Client: My target is a Rad52/22 double-strand break repair protein from the Terrabacteria group, and I have a 63-residue minibinder. How does it sit?

Target: MTQPFTTIKPKLEAPFPMDIIEIKPTVVTKDKTRALAIAYAEVRAYQDRLDAVVGGEWAVTYRPLGPGAVICQLTLVGITREDVGEAEQTDPNKATVAVAQAFKRACSAFGLGRYLYSMPKVWAEYDQEKKCFVYPDRIIAHMYKQIGIKV

Starting binder: VSEYLRDEYGFYGVDPDDLREFYEENKDSWTEEQREVFEKMLKARDDPEEFFELFEKWANLFL

Folding the sequences together gives this model.
């Protein structure tokens, strides 16, 4: 028999450990010295959390919504929720981006990774030549501290 | 410049002309929904609560 959702929800909602959080730029300033950083976790982190909490008893199905857009339907503990993922049309990885986004959003409908949508979005020093933030661990620690997670 | 470059809490309080310039420089790399939400954010400049909600919505579309 499956666990009730009320029992597993706090386990799903728990923040990811800081060491698996990554940051990515959404936009870069005109002078290329700063970017707007957002925090995310890889799809595998979500899958590992689902496996740990419900013992691998979860399922997804996907259906197209349009070019570069997909709906992920996630079922666990007898409950089904769904959400949409979308990628920019010229992205060479648009199918993968849309699928990953849809999955993460469907997970957040169950509370998994939802806190990432409330994470601070901050302008930070960015190295355009290397395409990375200058002090990534510092930015992530700052974000976690702001939402009250001990670092 | 400094507001865009140093606004660790978002775009709120940024000069409307600078925000529009930012939109025009970046919009071609966004999805249609990202563009639509940002445009609503531009229109909500006089409503701080609505502006902040739209900024967070816009930024979360990258997640």

Consultant: Every structure and every gain or loss in binding here is computed, and none has been checked by measurement. The binder's F22, F55 and W58 cover the target's strand residues V27 and L36. Its tail, N60 to L63, lies along the target's I38 and Y117 and hydrogen-bonds to nearby residues, while its E21 pairs with the target's K30.

Client: Take D7->N, T31->S and L63->I. D7 grazes the target's R34 and W123, loop residue T31 rests on E86 and A87, and L63 on I38 and Y117.

Consultant: Together they are expected to hurt. No reliable pose emerges, so the cause is unclear.

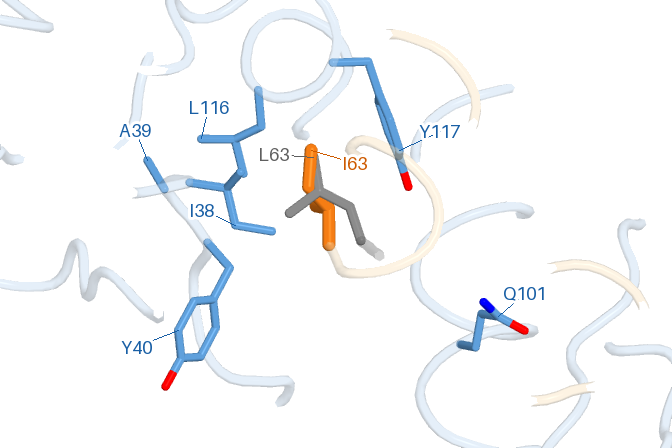
L63->I near target I38 and Y117, with the old side chain gray, the new orange and target residues blue. These views use one predicted model apiece and draw its polar contacts as dashes; the text counts only contacts that most of the models share.

Client: And L63->I with S29->R? S29, in helix 2, brushes the target's E88.

Consultant: Expect that to hurt badly. Arginine could in principle pair with glutamate, but there is no dependable pose to show it.

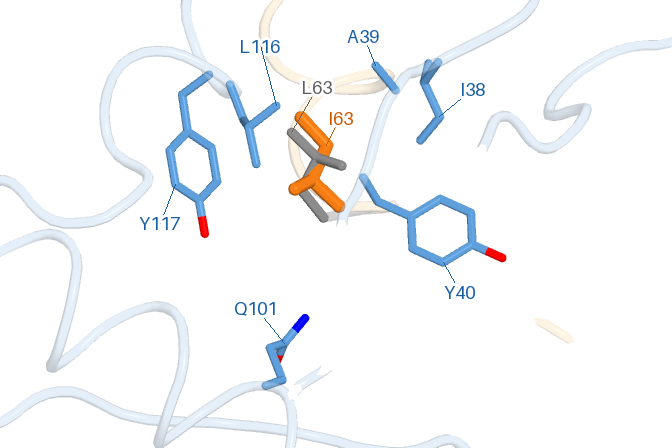
L63->I beside target I38, Y40 and Y117.

Client: What about R6->Q and L63->M? R6, in helix 1, has no lasting target contact.

Consultant: The pair should hurt, and its placement is uncertain. Flexible methionine may fit the tail's site less well, though R6 changes too.

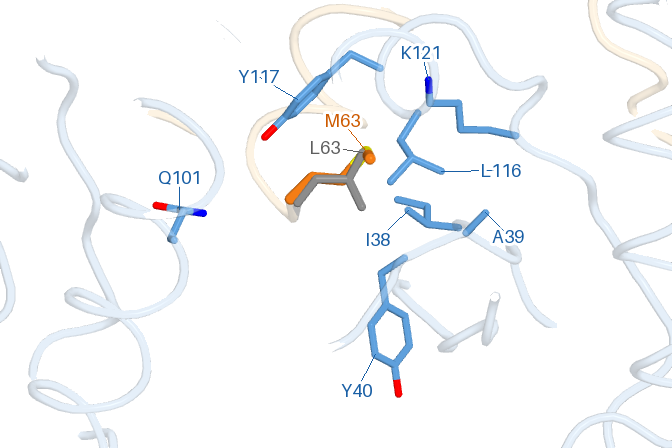
L63->M among target I38, Y117 and K121.

Client: Suppose R6->K comes with T31->V, beside the target's E86 and A87?

Consultant: Little difference is expected, so the start remains the running best. K6 stays free, and V31 packs as threonine does, suggesting the hydroxyl is dispensable. Elsewhere, the binder's V14 reaches the target's W123, while its W30 leaves V27.

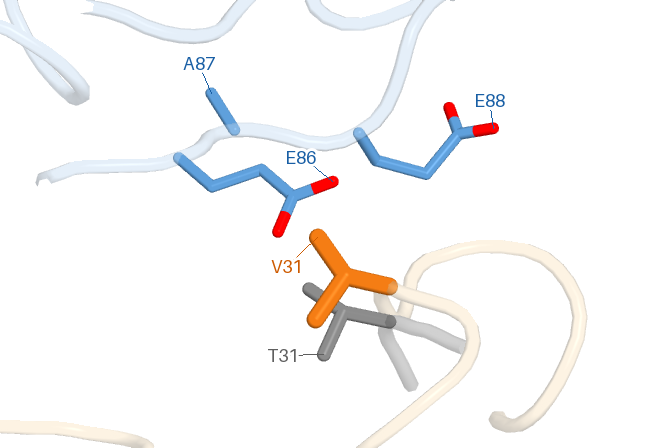
T31->V beside target E86, A87 and E88.

Client: How about E8->I, N26->L and L63->V? E8 and N26 only skim the target's W123 and V27, respectively.

Consultant: This candidate is predicted to hurt. It adds hydrophobic surface and shortens the tail side chain, but without a trustworthy pose I can't separate the effects.

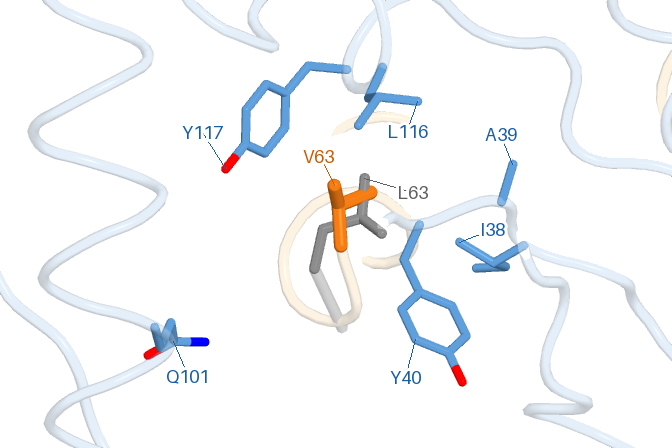
L63->V near target I38 and Y117.

Client: Consider V14->I in a loop, P16->A in helix 2 and P48->E in helix 4. None of these residues steadily touches the target.

Consultant: These are expected to help, and all carry into the running best. I14 packs against the target's W123, plausibly because its extra carbon reaches the ring. A16 and E48 make no steady contact, though replacing prolines may steady the helices, so the credit is shared.

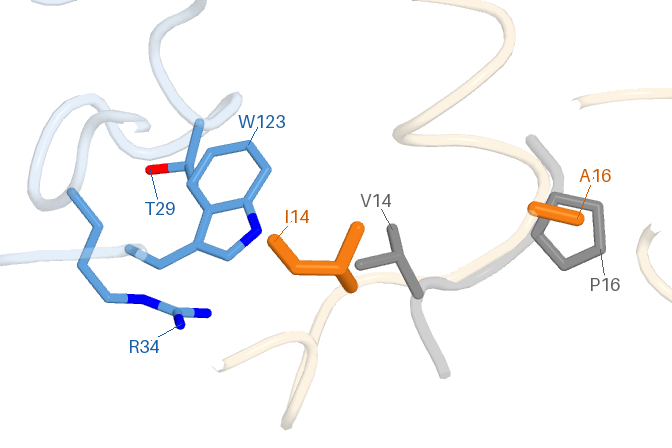
V14->I and P16->A near target T29, R34 and W123, with the old binder laid onto the new pose.

Client: Now E3->M, F62->L and L63->R. E3 is free. F62 lies on the target's T26, with a backbone bond to K24. L63 packs on I38 and Y117, its backbone now bonding to Q101 and R105.

Consultant: They are expected to hurt severely, with no credible pose. Losing an aromatic ring and putting a charge against a hydrophobic patch are both plausible causes.

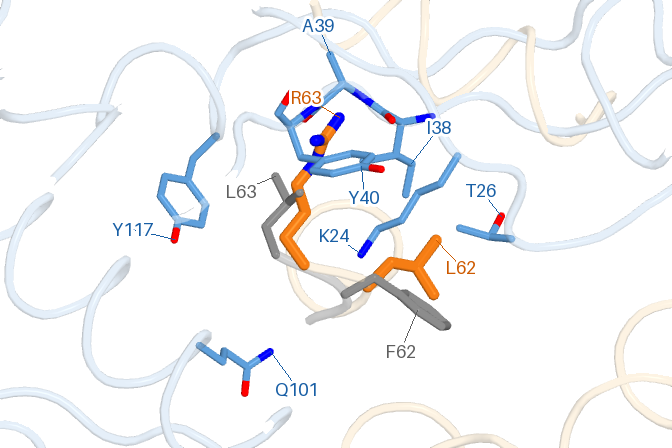
L63->R and F62->L laid onto the earlier pose, near target K24, T26, I38 and Y117.

Client: And E21->D with L63->M? E21 forms the salt bridge to the target's K30.

Consultant: Again, they should hurt greatly. The pose is unresolved; the shorter aspartate might struggle to reach K30, but the tail also changes.

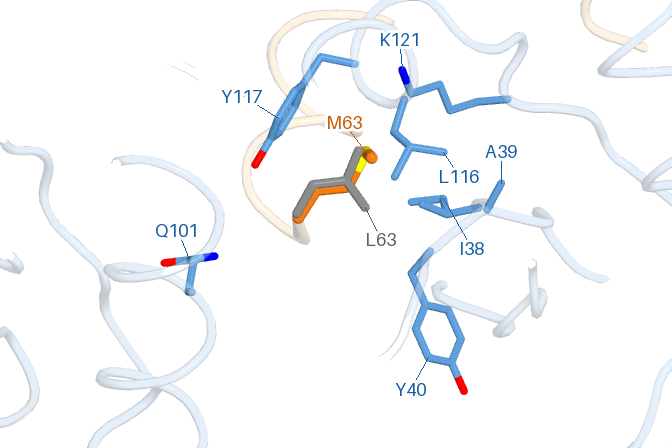
L63->M beside target I38, Y40 and Y117.

Client: What of E3->D, at that free position, and F55->W? F55, in helix 4, sits against the target's L36 and K121.

Consultant: That pairing is predicted to hurt heavily and has no settled pose. I suspect tryptophan is too bulky for phenylalanine's space.

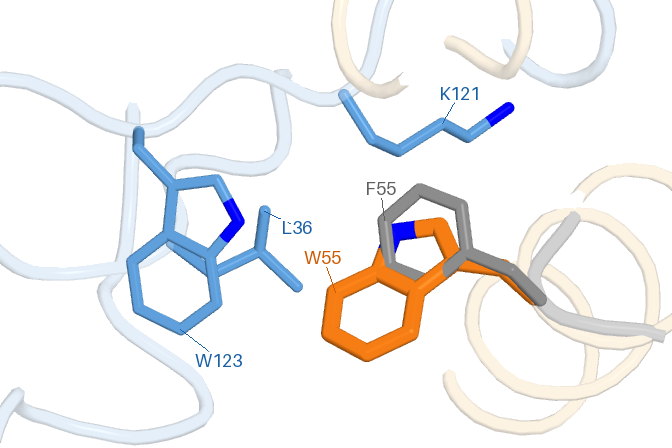
F55->W laid onto the earlier pose, near target L36, K121 and W123.

Client: Take F11->K and D18->M. Loop residue F11 leans on the target's W123, and D18, in helix 2, hardly meets K30.

Consultant: They are expected to help, and both join the running best. K11 has no steady contact, but M18 packs on the target's V27 and T29, which probably suit a nonpolar chain better than a charge. The pose also shifts: the binder's Y4 meets V122 and hydrogen-bonds to Q146, and its L5 reaches L36, while its F22 leaves T29 and W123. Neither edit can take sole credit.

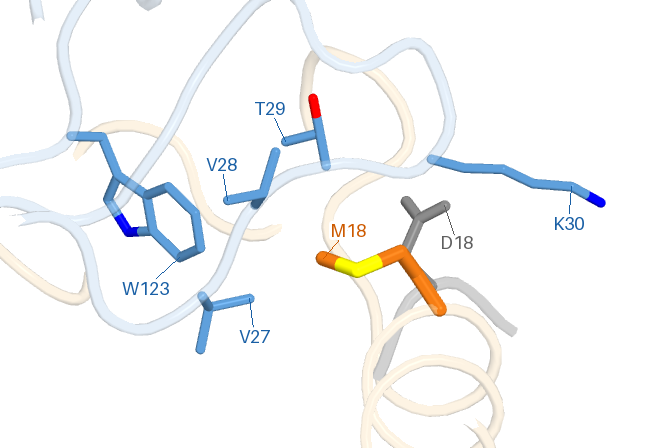
D18->M near target V27, T29 and K30.

Client: What about E8->Q, F22->W and E56->F? E8 now pairs with the target's R34 and touches W123, F22 covers T26 and V27, and E56 pairs with K121.

Consultant: Expect this to hurt sharply. No firm pose forms, perhaps because the acids facing R34 and K121 both disappear.

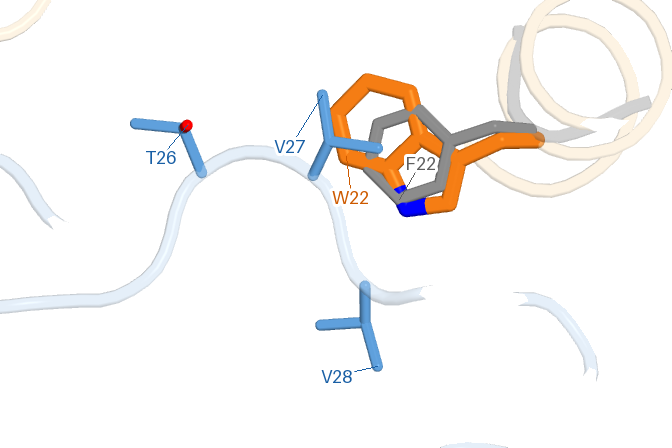
F22->W laid onto the earlier pose, beside target T26, V27 and V28.

Client: And E56->Y with A59->D? Both helix 4 residues lie against the target's K121.

Consultant: They should hurt a great deal, leaving the placement uncertain. Tyrosine gives up the salt bridge, and aspartate may fit poorly where a small alanine packs.

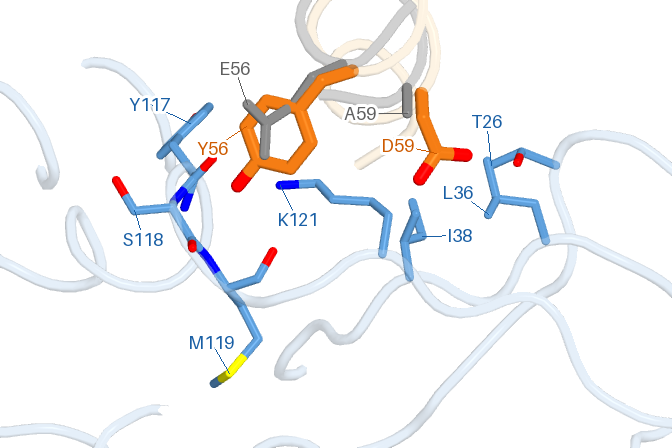
A59->D and E56->Y laid onto the earlier pose, near target L36, Y117 and K121.

Client: How about E56->Q and L61->I? L61's backbone bonds to the target's Q101.

Consultant: These too are expected to hurt badly, without a convincing pose. Glutamine keeps the size but loses the charge, which hints that the K121 pairing matters; branched isoleucine might also strain the helix end.

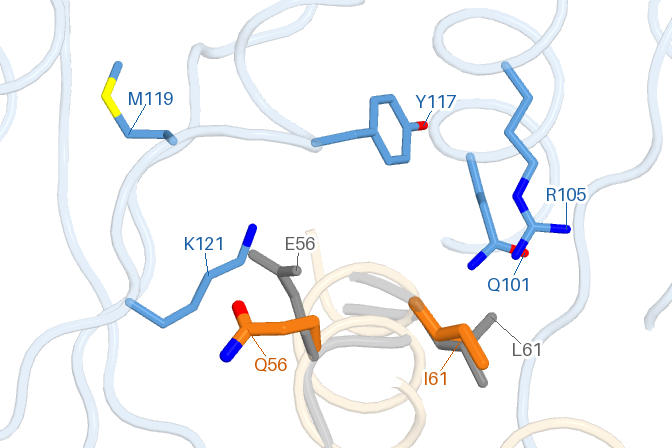
E56->Q and L61->I laid onto the earlier pose, near target Q101, Y117 and K121.

Client: Consider F22->W, D28->R and L63->V. D28, in helix 2, grazes the target's E88, and L63 now rests on Y40, L116 and Y117.

Consultant: The set is predicted to hurt considerably. W22 trades the target's T26 for W123, R28 still only grazes E88, and V63 touches I38 and Y117. Helix 2 gains contacts, but the binder's Y4 loses Q146 and its L5 loses L36, so loosening helix 1 may be the cost.

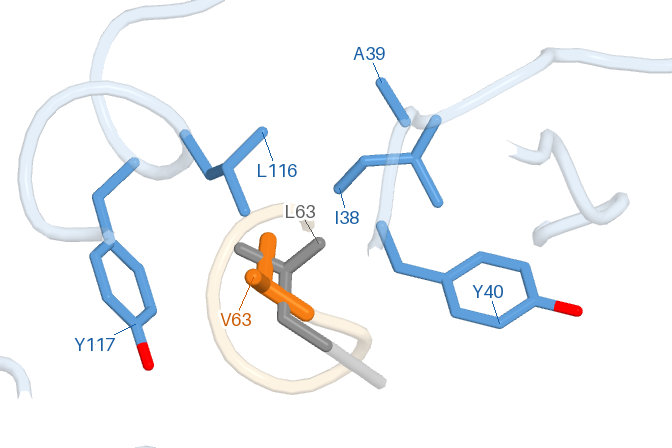
L63->V among target I38, Y40, L116 and Y117.

Client: And D28->M with N60->L? N60 packs on the target's Y117 and hydrogen-bonds to its backbone and to K121.

Consultant: That should hurt markedly, and no reliable pose appears. Leucine's side chain cannot hydrogen-bond, which is a likely contributor.

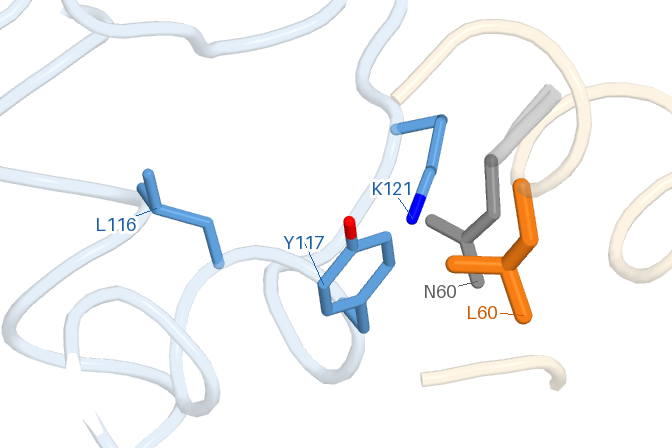
N60->L beside target L116, Y117 and K121.

Client: What of E8->N, E21->Q and D28->L, the acids near the target's R34, K30 and E88?

Consultant: They are expected to hurt substantially. The pose is undetermined, but neutral amides cannot form salt bridges with R34 and K30.

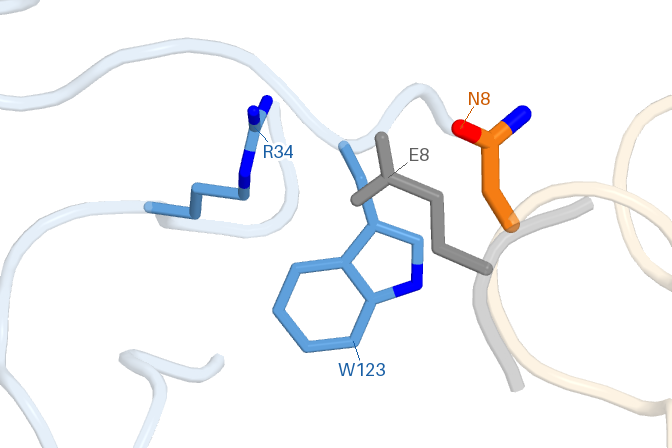
E8->N near target R34 and W123.

Client: Take E33->R and L63->I. E33, in helix 3, sits near the target's like-charged E86, and L63 on Y40, L116 and Y117.

Consultant: This pair is expected to help, and both enter the running best. R33 forms a salt bridge with E86, while I63 keeps Y117 and bonds to K104 through its backbone. Turning repulsion into attraction is the likelier reason, since L63->I also appears in poorer candidates, but neither edit is tested alone.

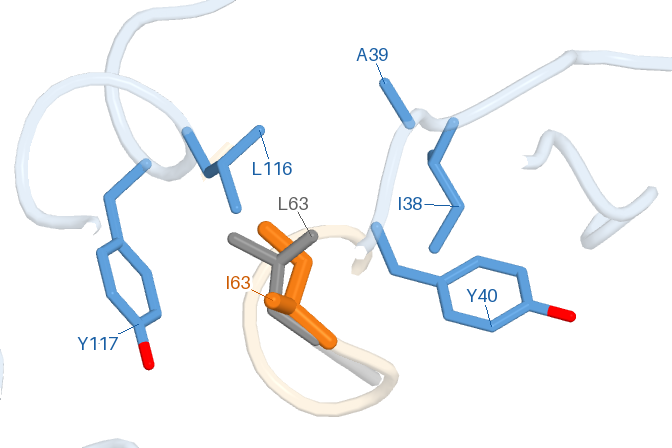
L63->I beside target Y40, L116 and Y117.

Client: What about just E8->Q and F22->W, facing the target's R34 and V27 respectively?

Consultant: Expect them to hurt a lot. Q8 keeps the target's W123 but loses the R34 salt bridge. W22 leaves T26, reaches V28 and W123, and bonds to V28's backbone, while the binder's L5 loses L36 and W123. The new contacts apparently don't repay the losses.

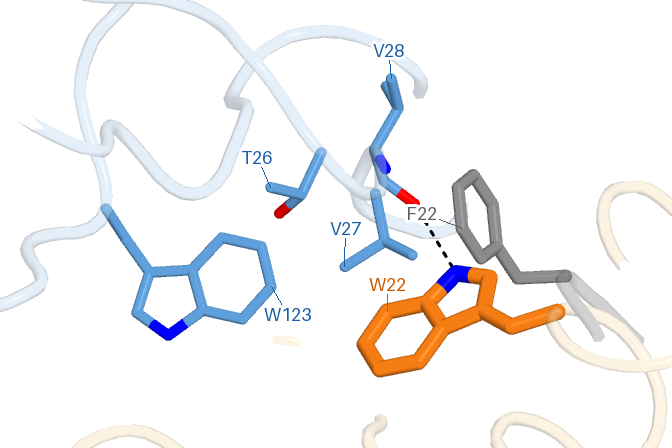
F22->W near target T26, V27, V28 and W123.

Client: And E8->Q with M18->F and R20->K? M18 covers the target's V27 and T29, and R20 is free.

Consultant: They are predicted to hurt strongly. F18 keeps that packing and adds the target's K30, and K20 stays free. However, Q8 lacks the R34 pairing and the binder's E21 loses its bridge to K30, possibly crowded out by the ring.

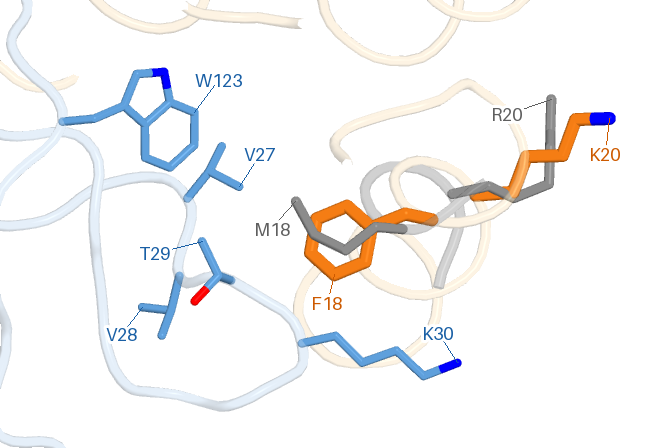
M18->F and R20->K near target V27, T29 and K30.

Client: Which design comes out best overall?

Consultant: The one carrying F11->K, V14->I, P16->A, D18->M, E33->R, P48->E and L63->I. It is predicted to bind far better than the start, with a confidently modelled interface.

Final binder: VSEYLRDEYGKYGIDADMLREFYEENKDSWTERQREVFEKMLKARDDEEEFFELFEKWANLFI

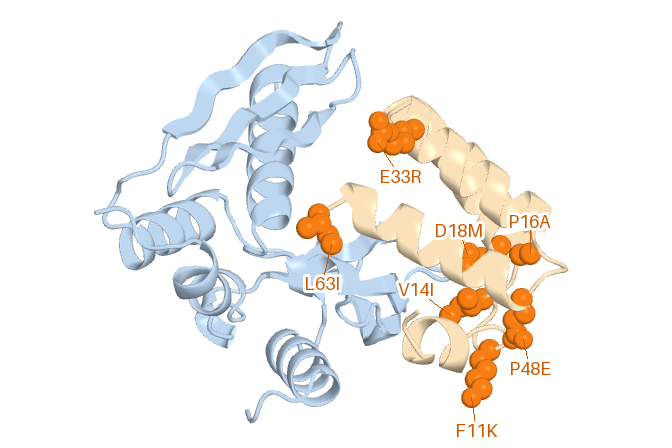
The final complex, with the target pale blue, the binder pale orange and side chains that differ from the start as orange spheres.

Client: So what does this target want from a binder?

Consultant: The predictions favor hydrophobic cover for the target's T26, V27, T29, L36 and W123, supplied by the binder's L5, I14, M18, L19, F22, F55 and W58, with Y4 reaching Q146. Around that they favor matched charges: binder glutamates at 8, 21 and 56 facing R34, K30 and K121, and arginine at 33 facing E86. Near the tail they favor a small A59, a hydrogen-bonding N60, an aromatic F62, and leucine or isoleucine at 63 against Y117.

They disfavor neutralizing those glutamates, putting tryptophan at 22 or 55, and adding charge at 59 or 63. Since the edits always come in groups, each preference is an inference.